Researcher: A lone tryptophan sits in the site on our target, large ribosomal subunit protein uL23 from a Candidatus Aenigmatarchaeota archaeon. The binder is an antibody Fv, numbered sequentially along each chain.

Target: MAEAVKREKSAAKKVTKAASDKKKSSLPPLTNPWTILQYPHLTEKSIGLVESKNTLVFVVDPRMNKKQVKWAVEHAFSVRVTNVNVLNDRKNRKRAFVTLAKENNALDIATRLGMI

Starting design: VH: EVQLQQSGPELVQPGASVKISCKTSGYDITKYAMHWVKQSHGKSLEWIGGISALFGRISYKQSFKDKATLTVDKSSSTAYMELNSLTSEDSAVYYCATNLLKYWGQGTLVTVSA VL: DILLTQSPAILSVSPGERVSFSCRASQSIGGFLHWFQQRINGSPRLLIEYASVLASGIPSRFSGSGSGTDFTLTINSVESEDIADYYCQQNEKLPYTFGSGTKLEIK

The predicted pose of the binder on its target:
Amino acid sequence: MAEAVKREKSAAKKVTKAASDKKKSSLPPLTNPWTILQYPHLTEKSIGLVESKNTLVFVVDPRMNKKQVKWAVEHAFSVRVTNVNVLNDRKNRKRAFVTLAKENNALDIATRLGMI
Amino acid sequence: EVQLQQSGPELVQPGASVKISCKTSGYDITKYAMHWVKQSHGKSLEWIGGISALFGRISYKQSFKDKATLTVDKSSSTAYMELNSLTSEDSAVYYCATNLLKYWGQGTLVTVSA
Amino acid sequence: DILLTQSPAILSVSPGERVSFSCRASQSIGGFLHWFQQRINGSPRLLIEYASVLASGIPSRFSGSGSGTDFTLTINSVESEDIADYYCQQNEKLPYTFGSGTKLEIK
Repeated sequence: MAEAVKREKSAAKKVTKAASDKKKSSLPPLTNPWTILQYPHLTEKSIGLVESKNTLVFVVDPRMNKKQVKWAVEHAFSVRVTNVNVLNDRKNRKRAFVTLAKENNALDIATRLGMI
Repeated sequence: EVQLQQSGPELVQPGASVKISCKTSGYDITKYAMHWVKQSHGKSLEWIGGISALFGRISYKQSFKDKATLTVDKSSSTAYMELNSLTSEDSAVYYCATNLLKYWGQGTLVTVSA
Repeated sequence: DILLTQSPAILSVSPGERVSFSCRASQSIGGFLHWFQQRINGSPRLLIEYASVLASGIPSRFSGSGSGTDFTLTINSVESEDIADYYCQQNEKLPYTFGSGTKLEIK
């Protein structure tokens, strides 16, 4: 109960507060998820993760941390994110592996985006 | 290099059916989605639907759900779209395109004669 | 269905000029807006993904901006090879939709 209430308040507060708080950050503001999420990363492996691990892979702004990536995916798709792992590749791109909660199906989001 | 080669133009009578092919090279249609788009009279582009063989998913725009049927032949790396019960409103250029609409076929002109 | 309104229908400019194409969505689509070029007798060609990401092989004179409902494609110095029709497309929500297009002419 307390954790669910806290998470609900944090998510709601983050949505409304992100619009007002973007002026105070020294990092790029959290006003538009697509300043953080650049595009889906599409390989055989990353597409397989959609079904096998309920996980979407995005190329993201290299300056962003896991919490900012989590925020972006949750607000772009109205979902709950349980985990974010990041990987820097040889082209100085940051890839984010974003795992969704059980109540959110990554396959539906991938279908909607034309990934599959 | 991704290439999508579509079948040639079709001139058909009203009420007939037509099946358009889209042969792929450099793109694995057993793993990646194929989309189909209609372009009437060199104007608006209209998404028809998409097929993902890997996940067994087919999505249609509602207006095409009873008009179009999307299939894939994995052995020939060819996607197909069949249009049934053709009318003059179905006269258009039809394109196949890869996932995210990144690469497009050359288009297939379908003309339904009155 | 999300309506994409492109304006103007025709742009007529001189070589070397900066030109901008407008696309407006009937509801917010975030950054799920893409731009395509179609030359006469050609297939659509992806130019810009996700409002502002330049597609592979596209010259740097092309750029995109916008979020929500208002989007812009810009060519900072128009070349004769840019004579084409330009379309915006959204994939925020099914069905995917395209704008009606803007024709670019060179004087």

Modeller: Every structure and binding outcome here is computed, not measured. That tryptophan, Trp34, starts against light Phe32, while heavy Phe55 covers a hydrophobic patch around Ile47 and Ile116. Binder residues are marked heavy or light; the rest are the target's. The parent is the best design so far.

Researcher: Does light Asn91→Ser improve binding?

Modeller: Yes, a predicted improvement. Asparagine hydrogen-bonds to the backbone of Leu113, whereas serine bonds to that of Arg112. The shorter side chain may fit this helix end more comfortably. This mutant becomes the parent.

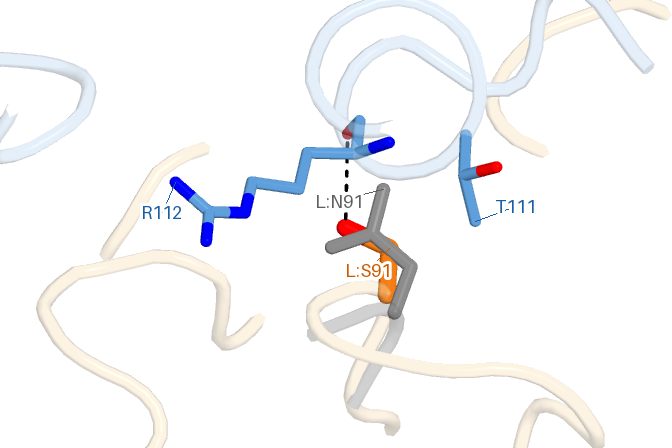
Light Asn91→Ser near Thr111 and Arg112, with the old side chain gray, the new one orange and target residues blue. Throughout, dashed lines are the polar contacts of just the one model drawn; the text follows the consensus of the predictions, so the two can differ.

Researcher: True or false: light Phe32→Tyr boosts affinity.

Modeller: False; predicted affinity drops sharply. Phenylalanine nestles against Trp34, Ala76, Phe77 and Arg112, but the mutant cannot be placed reliably. Only a hydroxyl is added, so this largely nonpolar pocket probably lacks room or a partner for it.

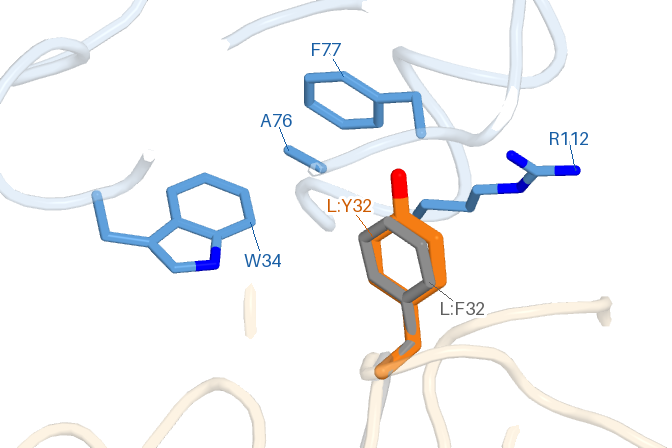
Light Phe32→Tyr overlaid on the parent's pose, with Trp34, Ala76, Phe77 and Arg112.

Researcher: Is light Phe32→Glu with light Ser91→Tyr bad news?

Modeller: Yes, modelled binding suffers badly. No dependable pose replaces the ring's packing and the serine's bond to Arg112. Burying a charge and crowding the helix end are both plausible causes.

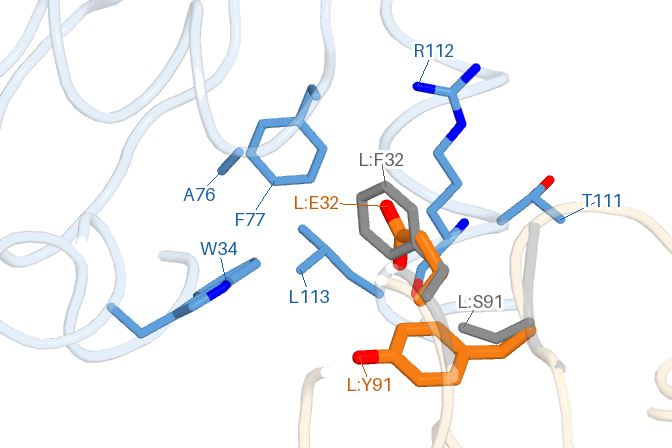
Light Phe32→Glu and light Ser91→Tyr overlaid on the parent's pose, with Trp34, Phe77 and Arg112.

Researcher: Do heavy Gly50→Trp, heavy Leu54→His and heavy Leu100→Asn make a weaker or stronger partner?

Modeller: Far weaker, by prediction. In the parent, the glycine grazes Ile116, heavy Leu54 meets Ile47, and heavy Leu100 lies against Leu113 and Gly114. The mutant's placement is uncertain; added bulk or polarity could be responsible.

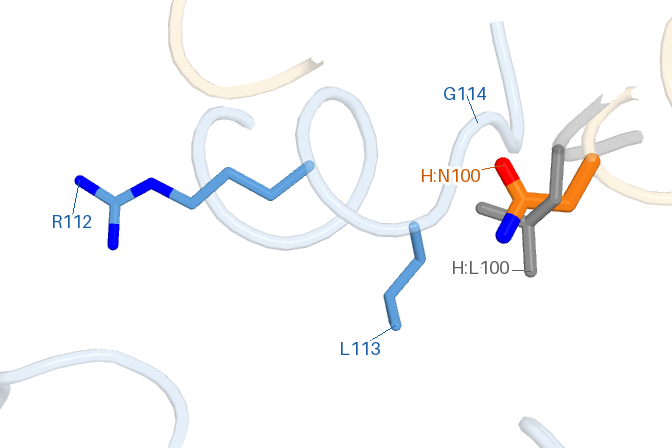
Heavy Leu100→Asn overlaid on the parent's pose, with Arg112, Leu113 and Gly114.

Researcher: Consider heavy Lys31→Tyr with heavy Leu54→Gly. Does that raise, lower or preserve binding?

Modeller: It raises predicted binding greatly, giving a new parent. Lysine only brushes Leu42, while tyrosine rests on Leu42 and Thr43. Glycine gives up most contact with Ile47, but heavy Phe55 gains Val50 and heavy Arg57 forms a salt bridge with Glu51. Trimming the loop may let these neighbours settle, though neither edit is isolated.

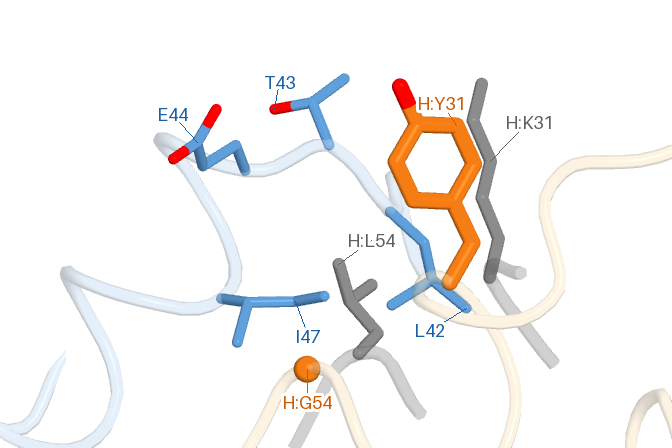
Heavy Lys31→Tyr and heavy Leu54→Gly near Leu42, Thr43 and Ile47.

Researcher: Is the mutant with heavy Asn99→Gln, heavy Leu100→Gly and light Glu92→Asp better, worse or the same?

Modeller: Better, as computed, and all three edits carry forward. Neither amide at heavy 99 holds a steady contact, and glycine loosens the packing against Leu113 and Gly114. Aspartate keeps the Arg112 salt bridge without glutamate's packing. Heavy Arg57 loses Ile116, and light Lys93 nears the similarly charged Arg112. These contacts don't explain the gain.

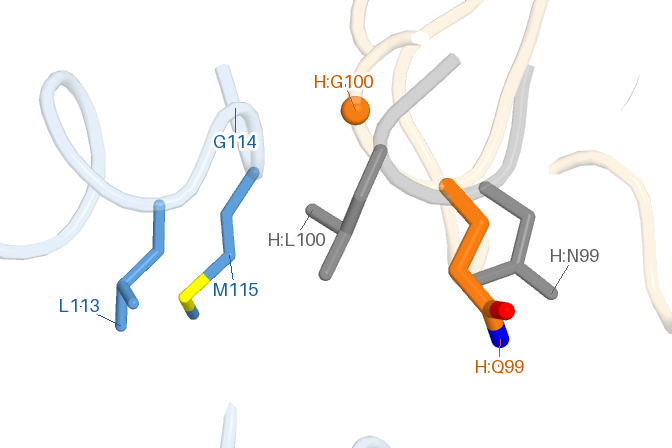
Heavy Leu100→Gly and heavy Asn99→Gln near Leu113, Gly114 and Met115.

Researcher: Is heavy Phe55→Tyr with light Tyr50→Asp an improvement?

Modeller: No, a large predicted regression, with no trustworthy pose. Heavy Phe55 normally sits among Ile47, Val50, Leu107, Met115 and Ile116, and light Tyr50 covers Trp34 and Leu113. Both edits add polarity at greasy surfaces, which may cost too much in shedding water.

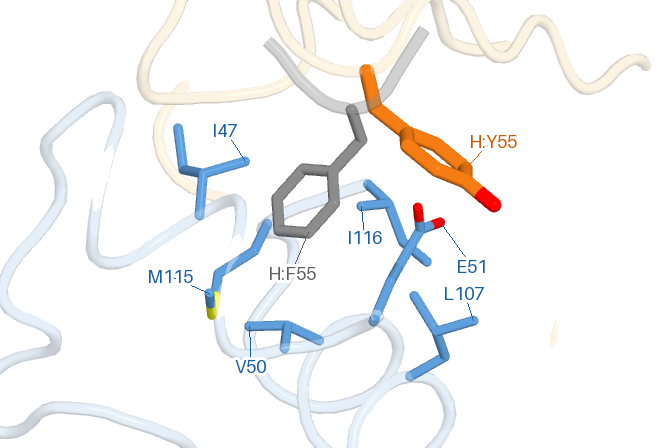
Heavy Phe55→Tyr overlaid on the parent's pose, with Ile47, Val50, Leu107 and Met115.

Researcher: True or false: heavy Thr30→Trp with light Tyr96→Lys boosts affinity.

Modeller: False; expected affinity goes down. Threonine skims Ile47, but tryptophan finds no lasting contact. Lysine loses tyrosine's hydrogen bond to the Thr111 backbone and only grazes Thr111 and Gly114. Light Ser91 also loses its packing against Arg112, and extra contacts from heavy Tyr31 and heavy Arg57 apparently don't compensate.

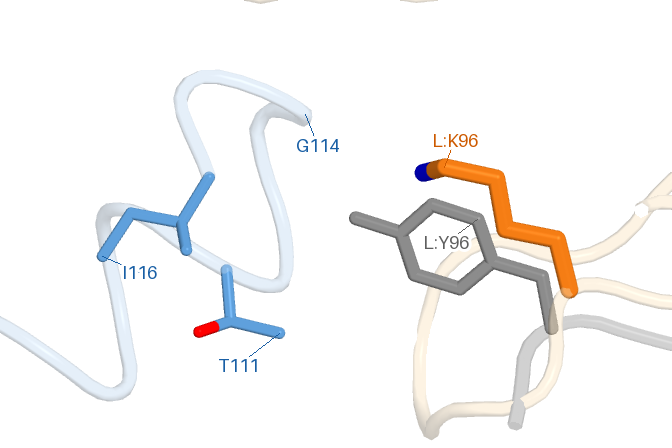
Light Tyr96→Lys near Thr111, Gly114 and Ile116.

Researcher: Are heavy Tyr32→Glu, light Tyr50→Phe and light Tyr96→Ile bad news?

Modeller: No, the prediction is about neutral, so the parent stays. Glutamate weakens the Leu42 contact and isoleucine drops the Thr111 bond, while phenylalanine keeps Trp34 and Leu113, suggesting the ring suffices for that packing. Heavy Tyr31 gains Glu44 and Ile47 and heavy Arg57 regains Ile116, perhaps offsetting the losses.

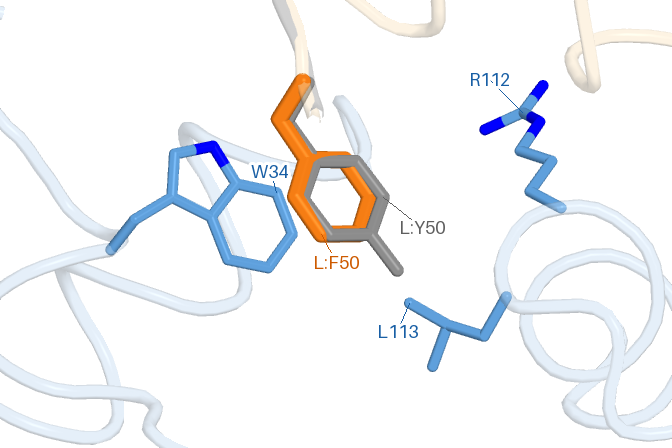
Light Tyr50→Phe near Trp34, Arg112 and Leu113.

Researcher: With heavy Tyr31→Trp and heavy Gly54→Asp, is it a weaker or stronger partner?

Modeller: Much weaker, the predictions suggest. Tryptophan merely brushes Leu42 where tyrosine covers Leu42 and Thr43, and aspartate grazes Thr43 instead of Ile47. The pose shifts and heavy Arg57 leaves Leu107. Either the larger ring or the new charge might unseat the loops.

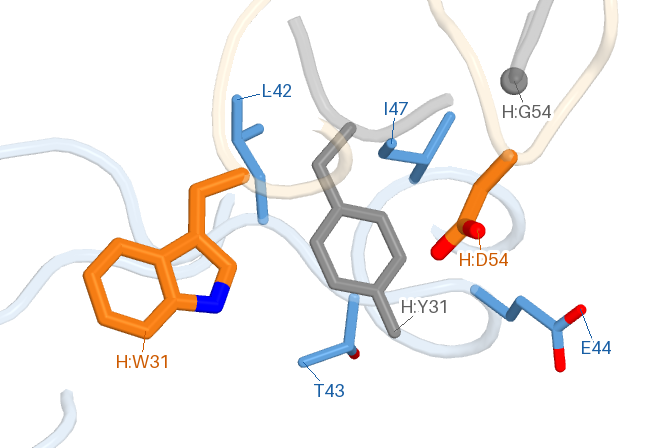
Heavy Tyr31→Trp and heavy Gly54→Asp near Leu42, Thr43 and Ile47.

Researcher: Consider heavy Phe55→Trp, light Tyr50→Phe and light Ser91→Asn. Is binding raised, lowered or preserved?

Modeller: Lowered steeply, as modelled. The parent's rings cover both hydrophobic patches and its serine holds Arg112, but this mutant has no convincing pose. Light Phe50 and light Asn91 each appear in designs that do dock, so an oversized tryptophan is the likeliest suspect, though unproven.

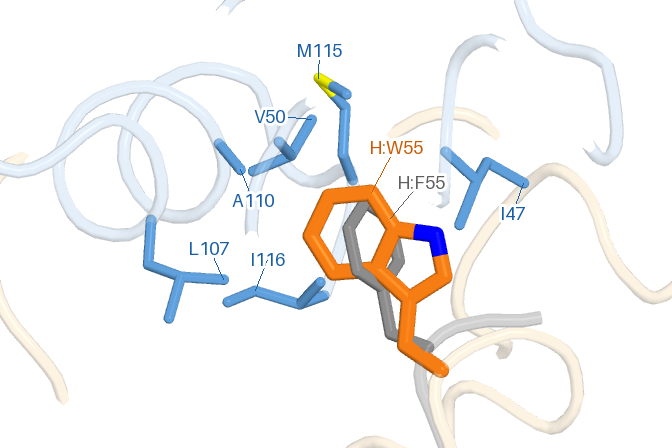
Heavy Phe55→Trp overlaid on the parent's pose, with Ile47, Val50, Leu107 and Met115.

Researcher: Heavy His35→Asn, heavy Gly54→Tyr and heavy Arg57→Phe: better, worse or the same?

Modeller: Far worse, by prediction. Asparagine loses histidine's hydrogen bond to the Gly114 backbone. Phenylalanine meets Ile116 but forfeits arginine's Glu51 salt bridge and Leu107 contact. Tyrosine leans on Ile47, yet heavy Phe55 loses Met115 and heavy Tyr31 loses Leu42. The added rings seem a poor exchange.

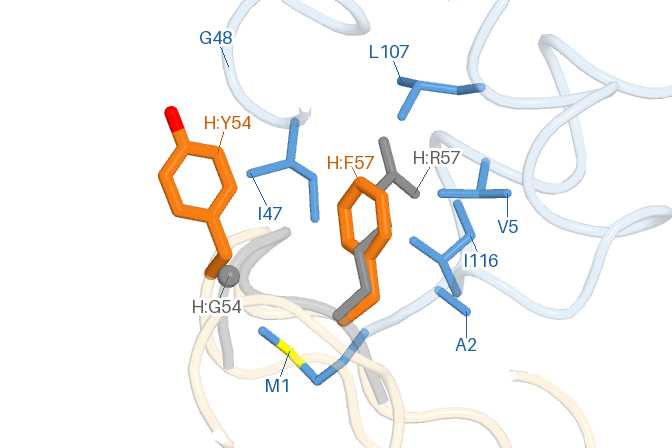
Heavy Arg57→Phe and heavy Gly54→Tyr near Ile47, Gly48, Leu107 and Ile116.

Researcher: Do heavy Tyr31→Ile, light Ser91→Asn and light Asp92→Leu improve binding?

Modeller: No, a computed regression. Isoleucine contacts Glu44 and Ile47 instead of Leu42 and Thr43. Asparagine moves the backbone bond from Arg112 to Leu113, and leucine trades the Arg112 salt bridge for Trp34. The pose shifts, with heavy Phe55 leaving Val50 and Met115. Releasing Arg112 may contribute.

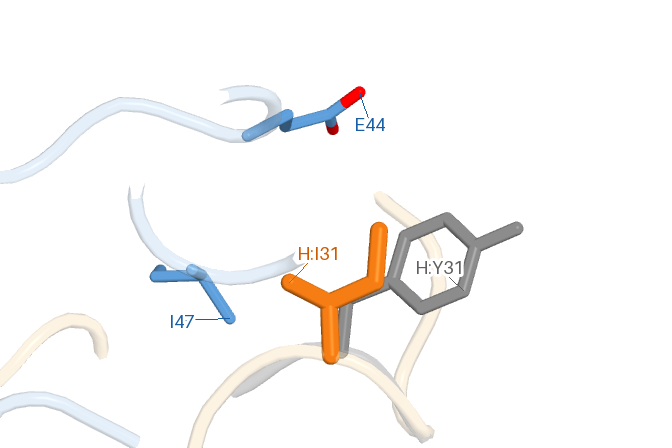
Heavy Tyr31→Ile near Glu44 and Ile47.

Researcher: True or false: heavy Ser52→Leu with heavy Gly100→Val boosts affinity.

Modeller: False; predicted affinity falls a long way. Serine sits against Ile116 and glycine skims Leu113 and Gly114, whereas the mutant finds no reliable placement. Branched side chains may crowd the target's C-terminal tail. Earlier parents accommodate leucine at heavy 100, which casts more suspicion on heavy 52.

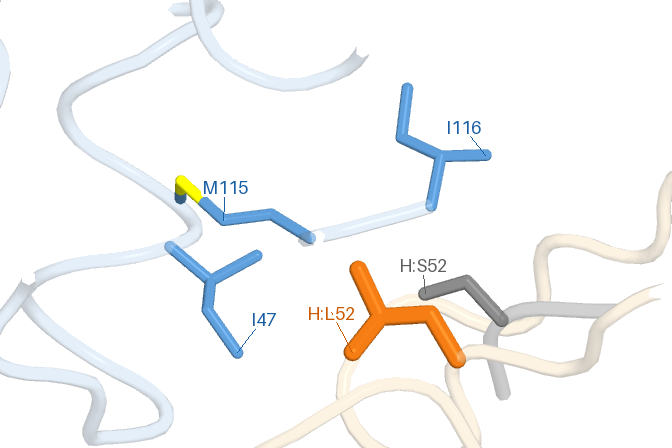
Heavy Ser52→Leu near Ile47, Met115 and Ile116.

Researcher: Are heavy Gly54→Tyr, heavy Arg57→Tyr and light Tyr96→Arg bad news?

Modeller: Yes, modelled binding suffers severely. Heavy Tyr54 adds packing against Ile47 and Gly48 and a bond to the Glu44 backbone, and light Arg96 keeps the Thr111 bond. But heavy Tyr57 replaces the Glu51 salt bridge with a hydrogen bond, heavy His35 releases Gly114, and heavy Phe55 loses Met115. Those losses may outweigh the additions.

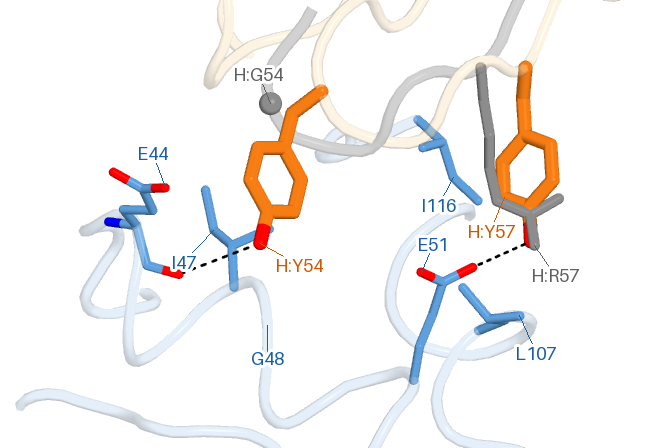
Heavy Arg57→Tyr and heavy Gly54→Tyr near Glu44, Ile47, Glu51 and Leu107.

Researcher: Do heavy Tyr31→Lys, heavy Gly56→Asn and light Gly30→Leu make a weaker or stronger partner?

Modeller: Stronger, the predictions suggest, and this becomes the parent. Lysine keeps Leu42 but not Thr43, so tyrosine isn't essential there. Heavy 56 has no stable contact either way, while leucine reaches Ser78, which glycine doesn't. Heavy Tyr32 gains Pro40 and Met115, and heavy Ala33 pairs backbone to backbone with Met115. No single edit can claim the gain.

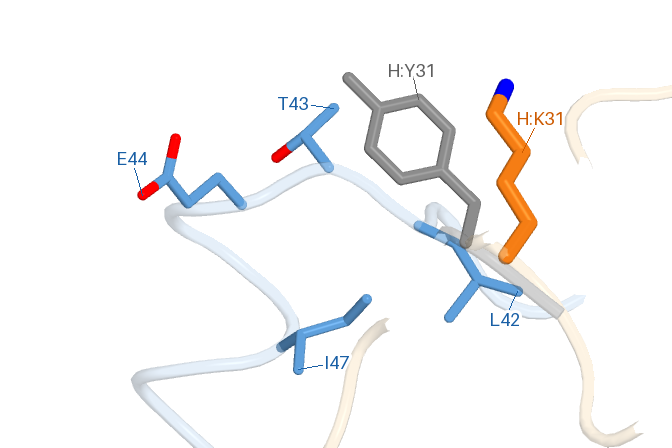
Heavy Tyr31→Lys near Leu42, Thr43, Glu44 and Ile47.

Researcher: Consider heavy Phe55→His, heavy Gly100→Arg and light Tyr50→Ile. Do they raise, lower or preserve binding?

Modeller: They lower expected binding greatly. Histidine abandons the hydrophobic cluster to hydrogen-bond with Glu51, and isoleucine loses Trp34 and Leu113. Arginine gains a backbone bond with Gly114, but the binder shifts and loses its packing against Pro40 and Leu42. Weakening both hydrophobic anchors is a likely cause.

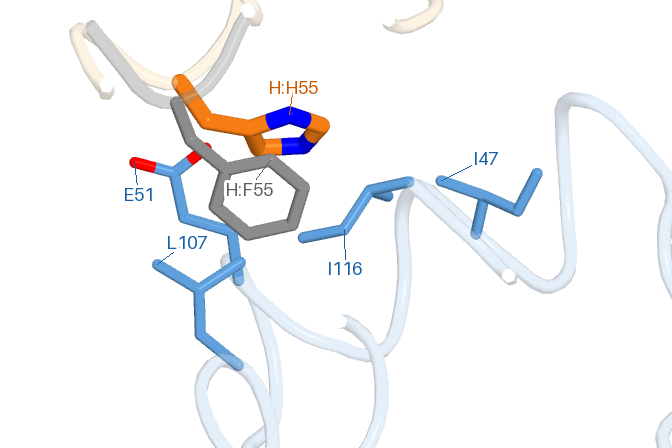
Heavy Phe55→His near Ile47, Glu51, Leu107 and Ile116.

Researcher: Which design comes out best?

Modeller: The current parent, predicted to bind far better than the start, with a confidently modelled interface. Its heavy chain carries Leu54→Gly, Gly56→Asn, Asn99→Gln and Leu100→Gly, and its light chain Gly30→Leu, Asn91→Ser and Glu92→Asp.

Final design: VH: EVQLQQSGPELVQPGASVKISCKTSGYDITKYAMHWVKQSHGKSLEWIGGISAGFNRISYKQSFKDKATLTVDKSSSTAYMELNSLTSEDSAVYYCATQGLKYWGQGTLVTVSA VL: DILLTQSPAILSVSPGERVSFSCRASQSILGFLHWFQQRINGSPRLLIEYASVLASGIPSRFSGSGSGTDFTLTINSVESEDIADYYCQQSDKLPYTFGSGTKLEIK

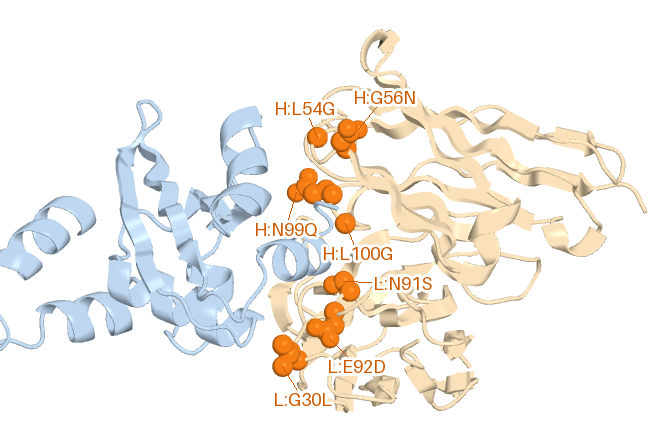
The final complex, with the target pale blue, the binder pale orange and side chains that differ from the start as orange spheres.

Researcher: What does this target want from a binder?

Modeller: The predictions favor two phenylalanine anchors: light Phe32 against Trp34, Ala76 and Phe77, and heavy Phe55 among Ile47, Val50, Leu107, Met115 and Ile116. An aromatic ring at light 50 covers Trp34 and Leu113. Around these, they favor heavy Arg57 pairing with Glu51, and light Ser91 plus an acid at light 92 holding Arg112. Small heavy Ala33 and heavy Ser52 hydrogen-bond to the tail's backbone, and glycines at heavy 54 and heavy 100 accompany gains.

They argue against even an added hydroxyl on light Phe32. With less certainty, because those edits come in groups, they also disfavor polar or larger rings at heavy 55, bulk at heavy 52 or heavy 54, and trading either salt bridge for more packing.